Interviewer: What is the target?

Designer: A Mammaliicoccus protein annotated as dephospho-CoA kinase/protein folding accessory domain-containing protein. The site spans strands, loops and helices, mixing hydrophobic and charged side chains.

Interviewer: The target sequence is: MKITIESHRSDWANTYAKEANKISQIFGKELVDIYHIGSTSIPGIMAKPIIDILPVVKDINKVDQYNSYFENIDYEVLGEFGIENRRYFTKSDKVTNERLFHVHTFDIHNKTDINRHLAFKAYLIKHPDIAKEYSNLKETLFAKFNGDKESYINGKDSFIKQTEAKALVWYKENETR

The starting minibinder, 64 residues long, is: MTDKELLEAMYEYLDEFFDRYYGPGMEDDDDPEYQEAKRIYLKYMKLYQKVYGPGKQPKFPRYQ

A model of the two together, with the target as the first chain:
């Protein structure tokens, strides 16, 4: 059964918080910050019910020591999975094979990857008209291209890349230092 | 086929996959091709670390 996009759910913040607490306990003193990111962190937009979490750690190379703890709470350990200096973990419901969490781990020195995610979120929260545009686009692409992977991916990718570029410029302009 | 030859073949597949799916927000858990790439990546990472050492991360640079 396909994972479908949904209206924003108020319980996604609680689902994030519970899982973020488990991840915080895994990393202990290695953790610097942890964020709810991605579409489920932006009120008022359509999203698949998969929670994106961004832990910020002191040293990315130490994250691998925690792999067995992530596996013990049903995460797949994917290493960098194509993004240099990331540690990527995914968790799905093994009974239904649904994807529940994506964990994107970076260290405090990887400002580029951290800001790319945080700027996108902050920009869409601050600009509800753009957030609504993104939400409407996702609904249109999902309804029009159900099962057409390339059309859905290409349409979504174009918007995200253009919006990330604007978000990063805006985010840098709003930095206090 | 040697371990290094198998790594090269898997790298070529994964490199092309990441070229199509690179960047945030491009994860698609519904897509069987995405799920197969994750399965292949897990096997690739284990073989990579067998050949090059534990804790080594395979790299897929996205530069021209």

What is the evidence?

Designer: Structures and binding effects are all predicted, with nothing measured. Mutations are in the binder, and the residues they contact are the target's. Each variant is compared with the parent sequence, the best design so far.

Interviewer: What would you anticipate from Y21→W and M45→L?

Designer: A predicted improvement, so both carry forward. Y21 hydrogen-bonds to K149 and rests against I153, whereas tryptophan finds no steady partner here. Leucine keeps methionine's hydrophobic contact with L78. The binder's E27 gains a salt bridge to R86, but the contacts don't clearly explain the gain.

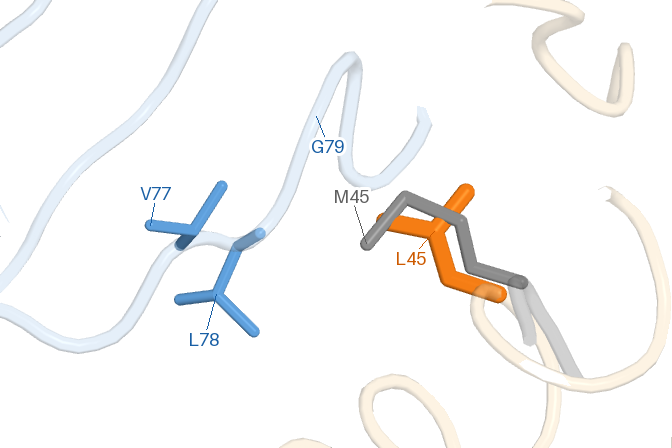
M45→L beside target V77, L78 and G79, with the old side chain gray, the new one orange and target residues blue. In every panel, a dashed line is a polar contact in that particular model; the discussion ignores those that don't recur across predictions.

Interviewer: Could P24→I, K38→Y and P61→K cost the binder some grip?

Designer: No, the modelled grip tightens, and all three stay. Position 24 leaves I83 for R116, H117, F120 and E164. Y38 trades lysine's salt bridge to E76 for a hydrogen bond, still engaging T90, L78 and F81. Position 61 makes no steady contact either way. Broader packing probably helps, though neither I24 nor Y38 earns sole credit.

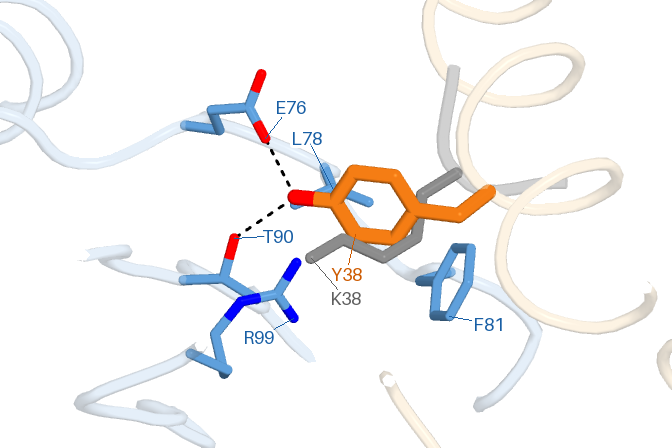
K38→Y among target E76, L78, F81, T90 and R99.

Interviewer: Is the variant with I24→L, E27→Q and D29→G stronger or weaker than the parent sequence?

Designer: Weaker, by prediction. Leucine swaps R116 for I160, and Q27 leaves H102. Glycine gives up aspartate's salt bridge to R99 and hydrogen bond to H102, which may unanchor the binder's loop.

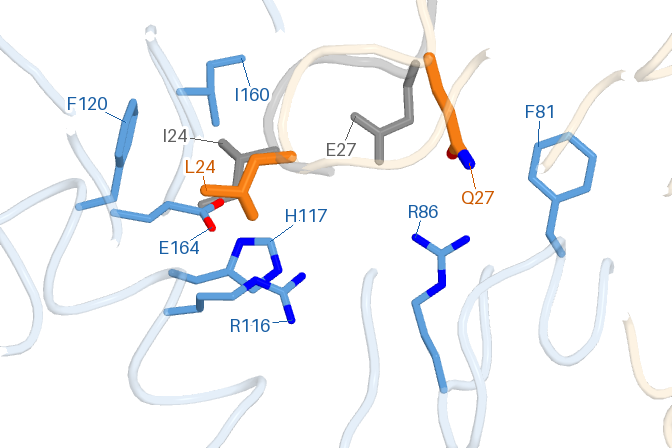
I24→L and E27→Q with target R86, R116, H117, F120, I160 and E164.

Interviewer: What would you expect from M26→V, D28→P and F60→Y?

Designer: Much weaker predicted binding. Valine loses methionine's packing against I153 and D157, and proline removes the salt bridge to K48. Y60 adds a backbone hydrogen bond to E80, but the binder shifts, perhaps because its loop accommodates these more restrictive residues poorly.

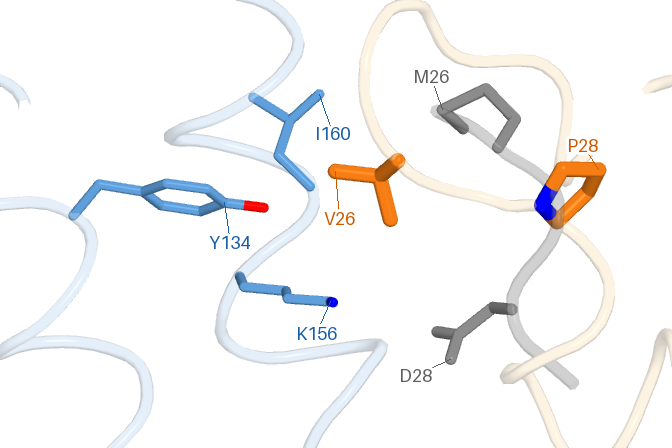
M26→V and D28→P near target Y134, K156 and I160, with the old binder overlaid on the new pose.

Interviewer: Suppose the binder carries L42→K, Q57→P and Y63→R. What follows?

Designer: A predicted decline. K42 keeps the L78 contact and adds a salt bridge to E76. However, positions 57 and 63 both lose their packing and hydrogen bonds around E80, and the binder moves. Together, those losses may outweigh the new bridge.

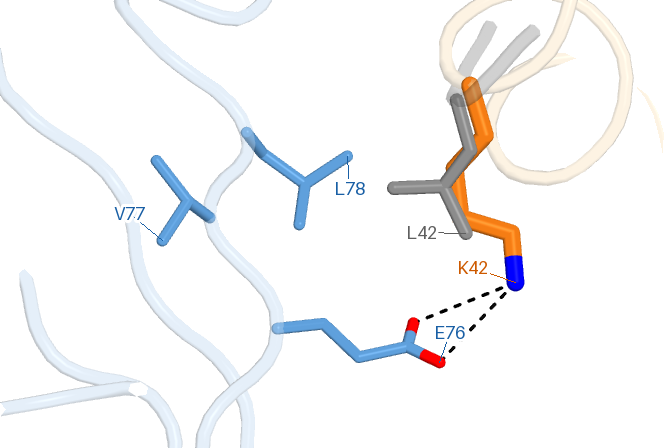
L42→K beside target E76, V77 and L78.

Interviewer: Could Y22→E, D29→Q and L42→T loosen the hold?

Designer: Yes, the computed hold loosens greatly. E22 forms a salt bridge with K161, which tyrosine only grazes. But neutral Q29 loses the R99 bridge and H102 hydrogen bond, and the smaller T42 scarcely reaches L78. Again, aspartate at 29 looks useful, though it never changes alone.

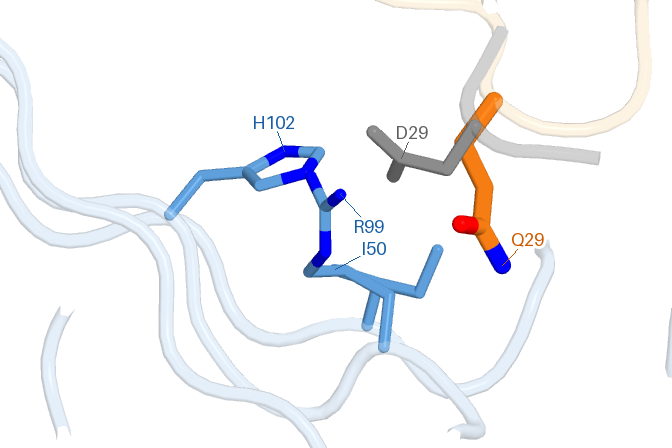
D29→Q near target I50, R99 and H102.

Interviewer: Do D31→Y and Y63→H make a stronger or weaker binder?

Designer: Far weaker, as modelled. Y31 keeps K149 and adds I153. H63 retains E84 and hydrogen-bonds to the G82 backbone, but loses E80 and I83. The binder's I24 also leaves R116, H117 and F120, so the damage may be partly indirect.

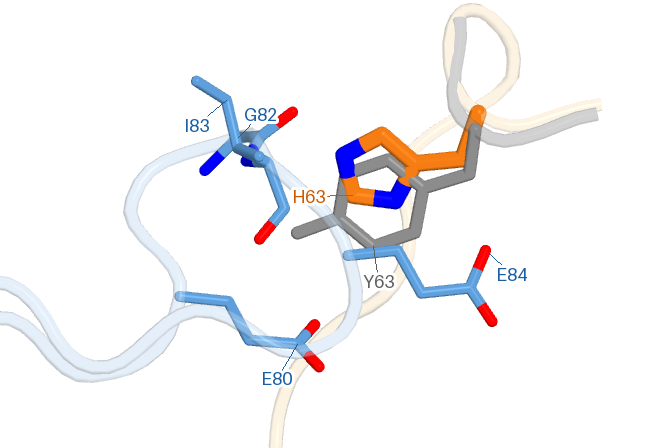
Y63→H beside target E80, G82, I83 and E84.

Interviewer: What, if anything, should Y22→F, Y41→F and L45→V do?

Designer: They are predicted to weaken binding greatly. The variant cannot be placed reliably, so its contacts are unknown. In the parent sequence, Y22 only brushes the target, Y41 hydrogen-bonds to the backbone of L78 and F81, and L45 leans on L78. Removing Y41's hydroxyl and shortening L45 could undermine that patch.

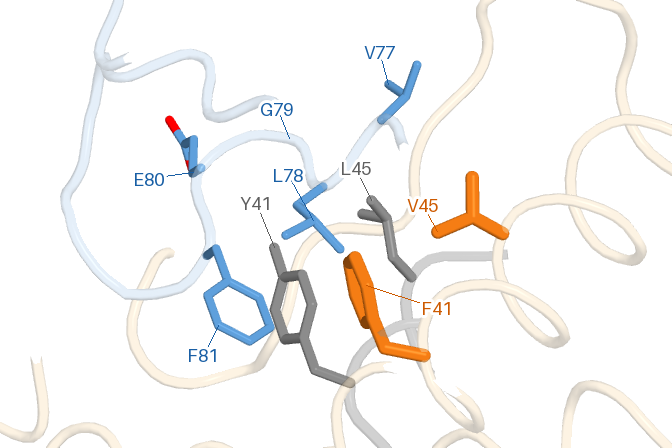
Y41→F and L45→V with target V77 through F81.

Interviewer: What outcome do you anticipate for W21→M, E27→N and Y34→W?

Designer: A decline in predicted binding. Positions 21 and 34 still meet I153 and F81, respectively. N27 leaves H102, escapes the like charge of D52 and hydrogen-bonds to Y88. That explains little, although the binder's G25 loses its backbone hydrogen bond to K156, and its K59 loses a bridge to E80.

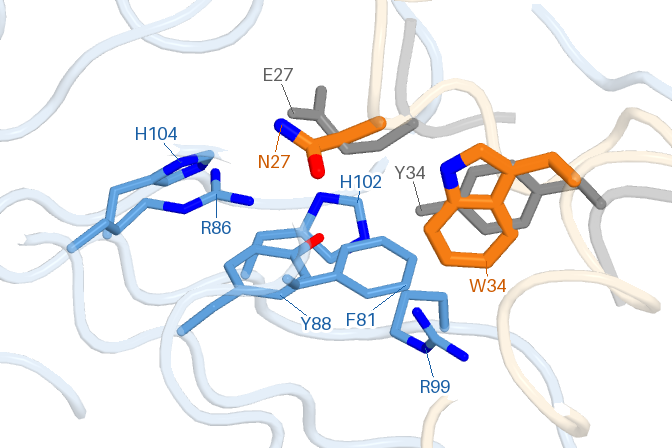
E27→N and Y34→W with target F81, Y88 and H102.

Interviewer: Might G23→Y, E27→S and D31→P cost some grip?

Designer: Yes, the predicted grip loosens. Y23 gains I160, S27 nearly loses H102, and position 31 moves from K149 to I153. The binder repositions, pulling its I24 off R116, H117 and F120. Removing glycine and adding proline may restrict the loop's shape.

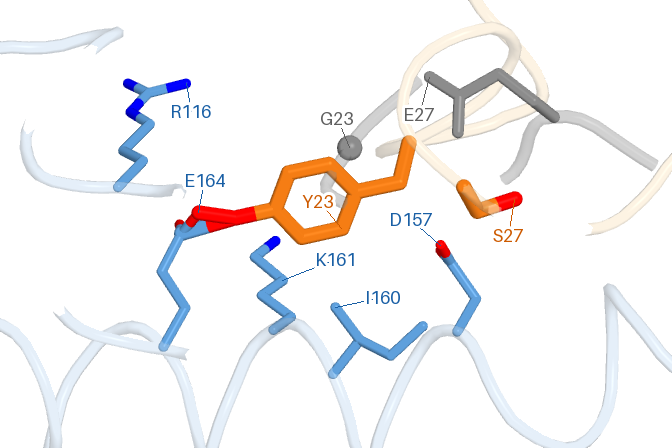
E27→S and G23→Y with target R116, D157, I160, K161 and E164, the old binder overlaid on the new pose.

Interviewer: Is the variant with F18→W, I24→R and D30→A stronger or weaker?

Designer: Weaker, the model predicts. W18 keeps F81 and G82, while A30 exchanges a K48 salt bridge for contact with I3. R24 abandons isoleucine's patch for I153 and D157, plausibly because a positive side chain is unwelcome beside the target's R116.

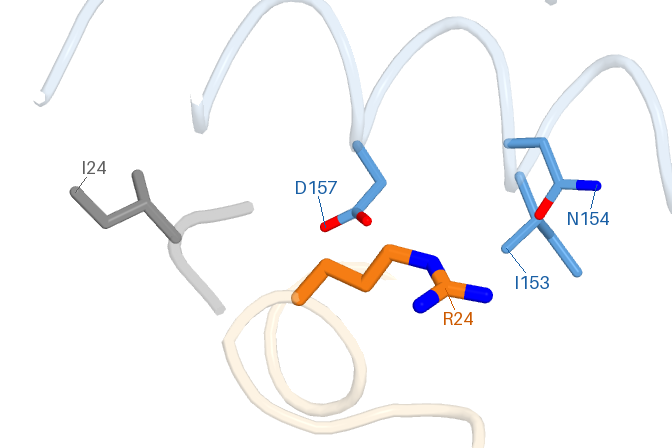
I24→R near target I153, N154 and D157, with the old binder overlaid on the new pose.

Interviewer: What would Y41→W and Y63→D do to binding?

Designer: Probably nothing: the prediction is about level, and the parent sequence stays. W41 still covers L78 and F81, keeping the hydrogen bond to L78's backbone. D63 loses most of tyrosine's contacts and puts negative charge near E80 and E84. Either tryptophan compensates, or Y63 matters less than its contacts suggest.

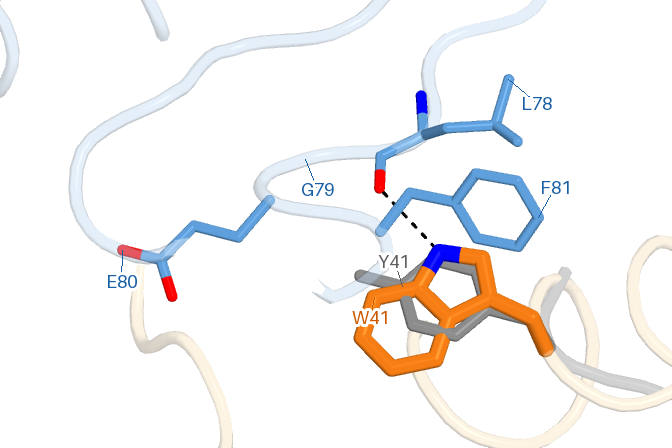
Y41→W beside target L78, G79, E80 and F81.

Interviewer: And if the mutations are I24→S, Y38→K and Y63→R?

Designer: A large predicted decline. Small, polar serine gives up the patch around F120 for a backbone hydrogen bond to D157. K38 restores the E76 salt bridge but loses packing against R99, and R63 has no steady partner. Lost packing seems the common thread.

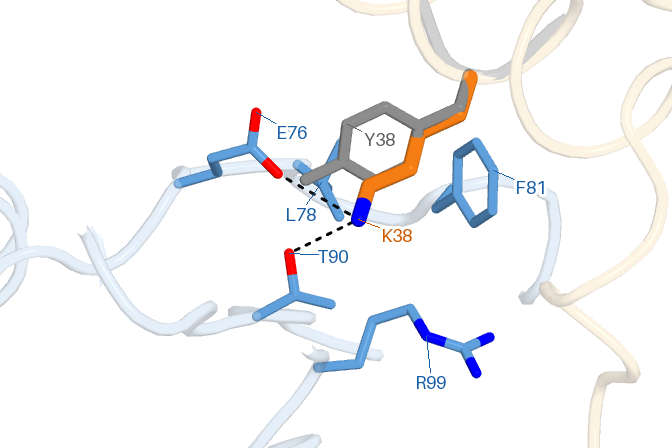
Y38→K among target E76, L78, F81, T90 and R99.

Interviewer: Could M26→D, Y38→K and L45→Q weaken the hold?

Designer: Yes, the modelled hold weakens sharply. D26 trades packing against I153 and D157 for hydrogen bonds to S39 and Y134 and bridges to K138 and K156. K38 pairs with E76 but sits near positive R99, and Q45 only skims L78. New charge pairs apparently don't repay the lost packing.

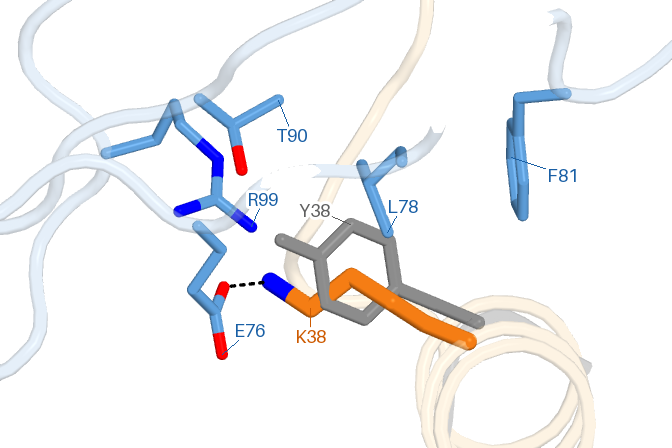
Y38→K with target E76, L78, F81, T90 and R99.

Interviewer: With A37→G, L42→K and G55→N, is the binder stronger or weaker?

Designer: Stronger, by prediction, and all three carry forward. Position 37 has no steady contact before or after. N55 settles against D64, which glycine only grazes. Lysine's hydrocarbon stem preserves the L78 contact while its charged tip pairs with E76. That may help, although the same mutation appears in an earlier variant predicted to be weaker, so its companions matter.

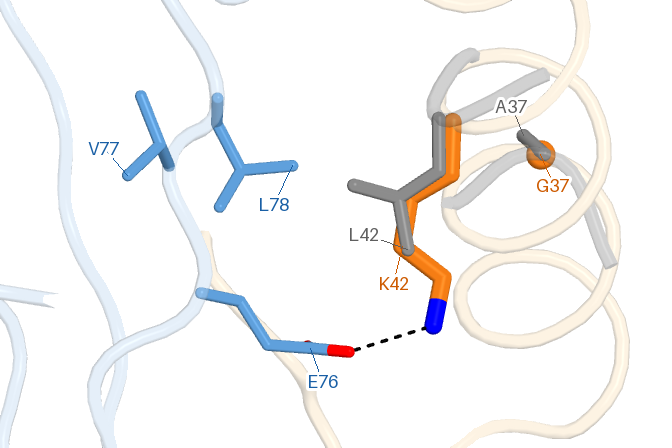
L42→K and A37→G with target E76, V77 and L78.

Interviewer: What do you expect of W21→V and N55→K?

Designer: Weaker predicted binding. K55 still meets D64, but valine loses the I153 contact that tryptophan makes in this parent sequence. The binder's nearby F17, R20 and G25 lose contacts too, suggesting that the ring supports this region.

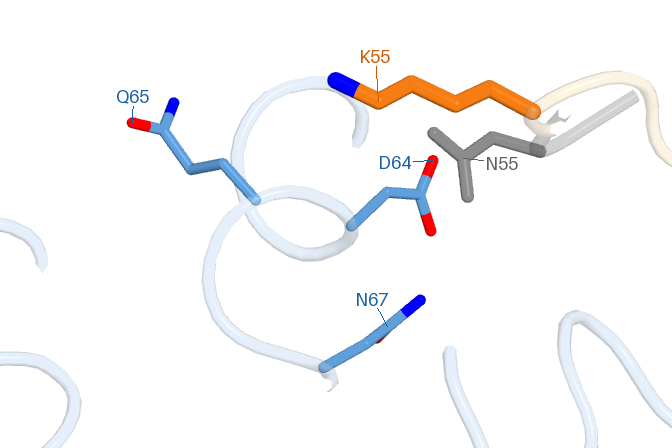
N55→K near target D64, Q65 and N67.

Interviewer: Which design is best overall?

Designer: The one carrying Y21→W, P24→I, A37→G, K38→Y, L42→K, M45→L, G55→N and P61→K. It is predicted to bind far better than the start, with a confidently modelled interface.

Its sequence is: MTDKELLEAMYEYLDEFFDRWYGIGMEDDDDPEYQEGYRIYKKYLKLYQKVYGPNKQPKFKRYQ

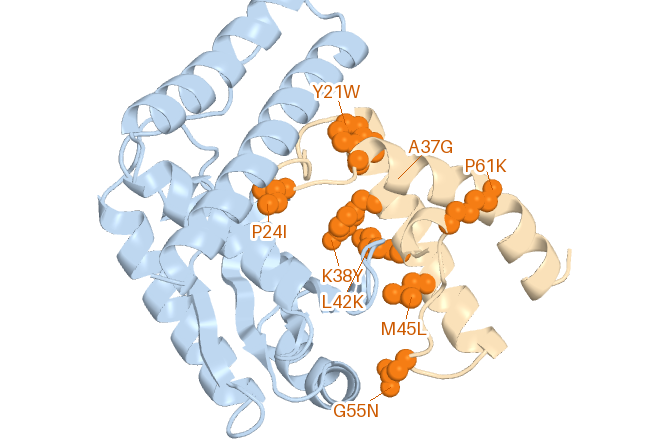
The final complex, with the target pale blue, the binder pale orange and side chains that differ from the start as orange spheres.

Interviewer: What does this target want from a binder?

Designer: Since mutations come in groups, individual preferences are inferences. The predictions favor covering the target's L78 and F81 with aromatics at binder positions 17, 18, 34, 38 and 41, plus leucine at 45. Rings that also hydrogen-bond suit 38 and 41, and lysine at 42 can reach E76.

They also favor tryptophan at 21 against I153, isoleucine at 24 against the F120 patch, methionine at 26, and aspartates at 28 through 30 facing K48 and R99. The binder's Q57 and Y63 hold the target's E80 loop, though Y63 may be replaceable.

They disfavor new prolines in contacting loops, neutralizing those aspartates, and trading packing at 24, 26, 38 or 45 for polar or charged side chains, even when new salt bridges appear.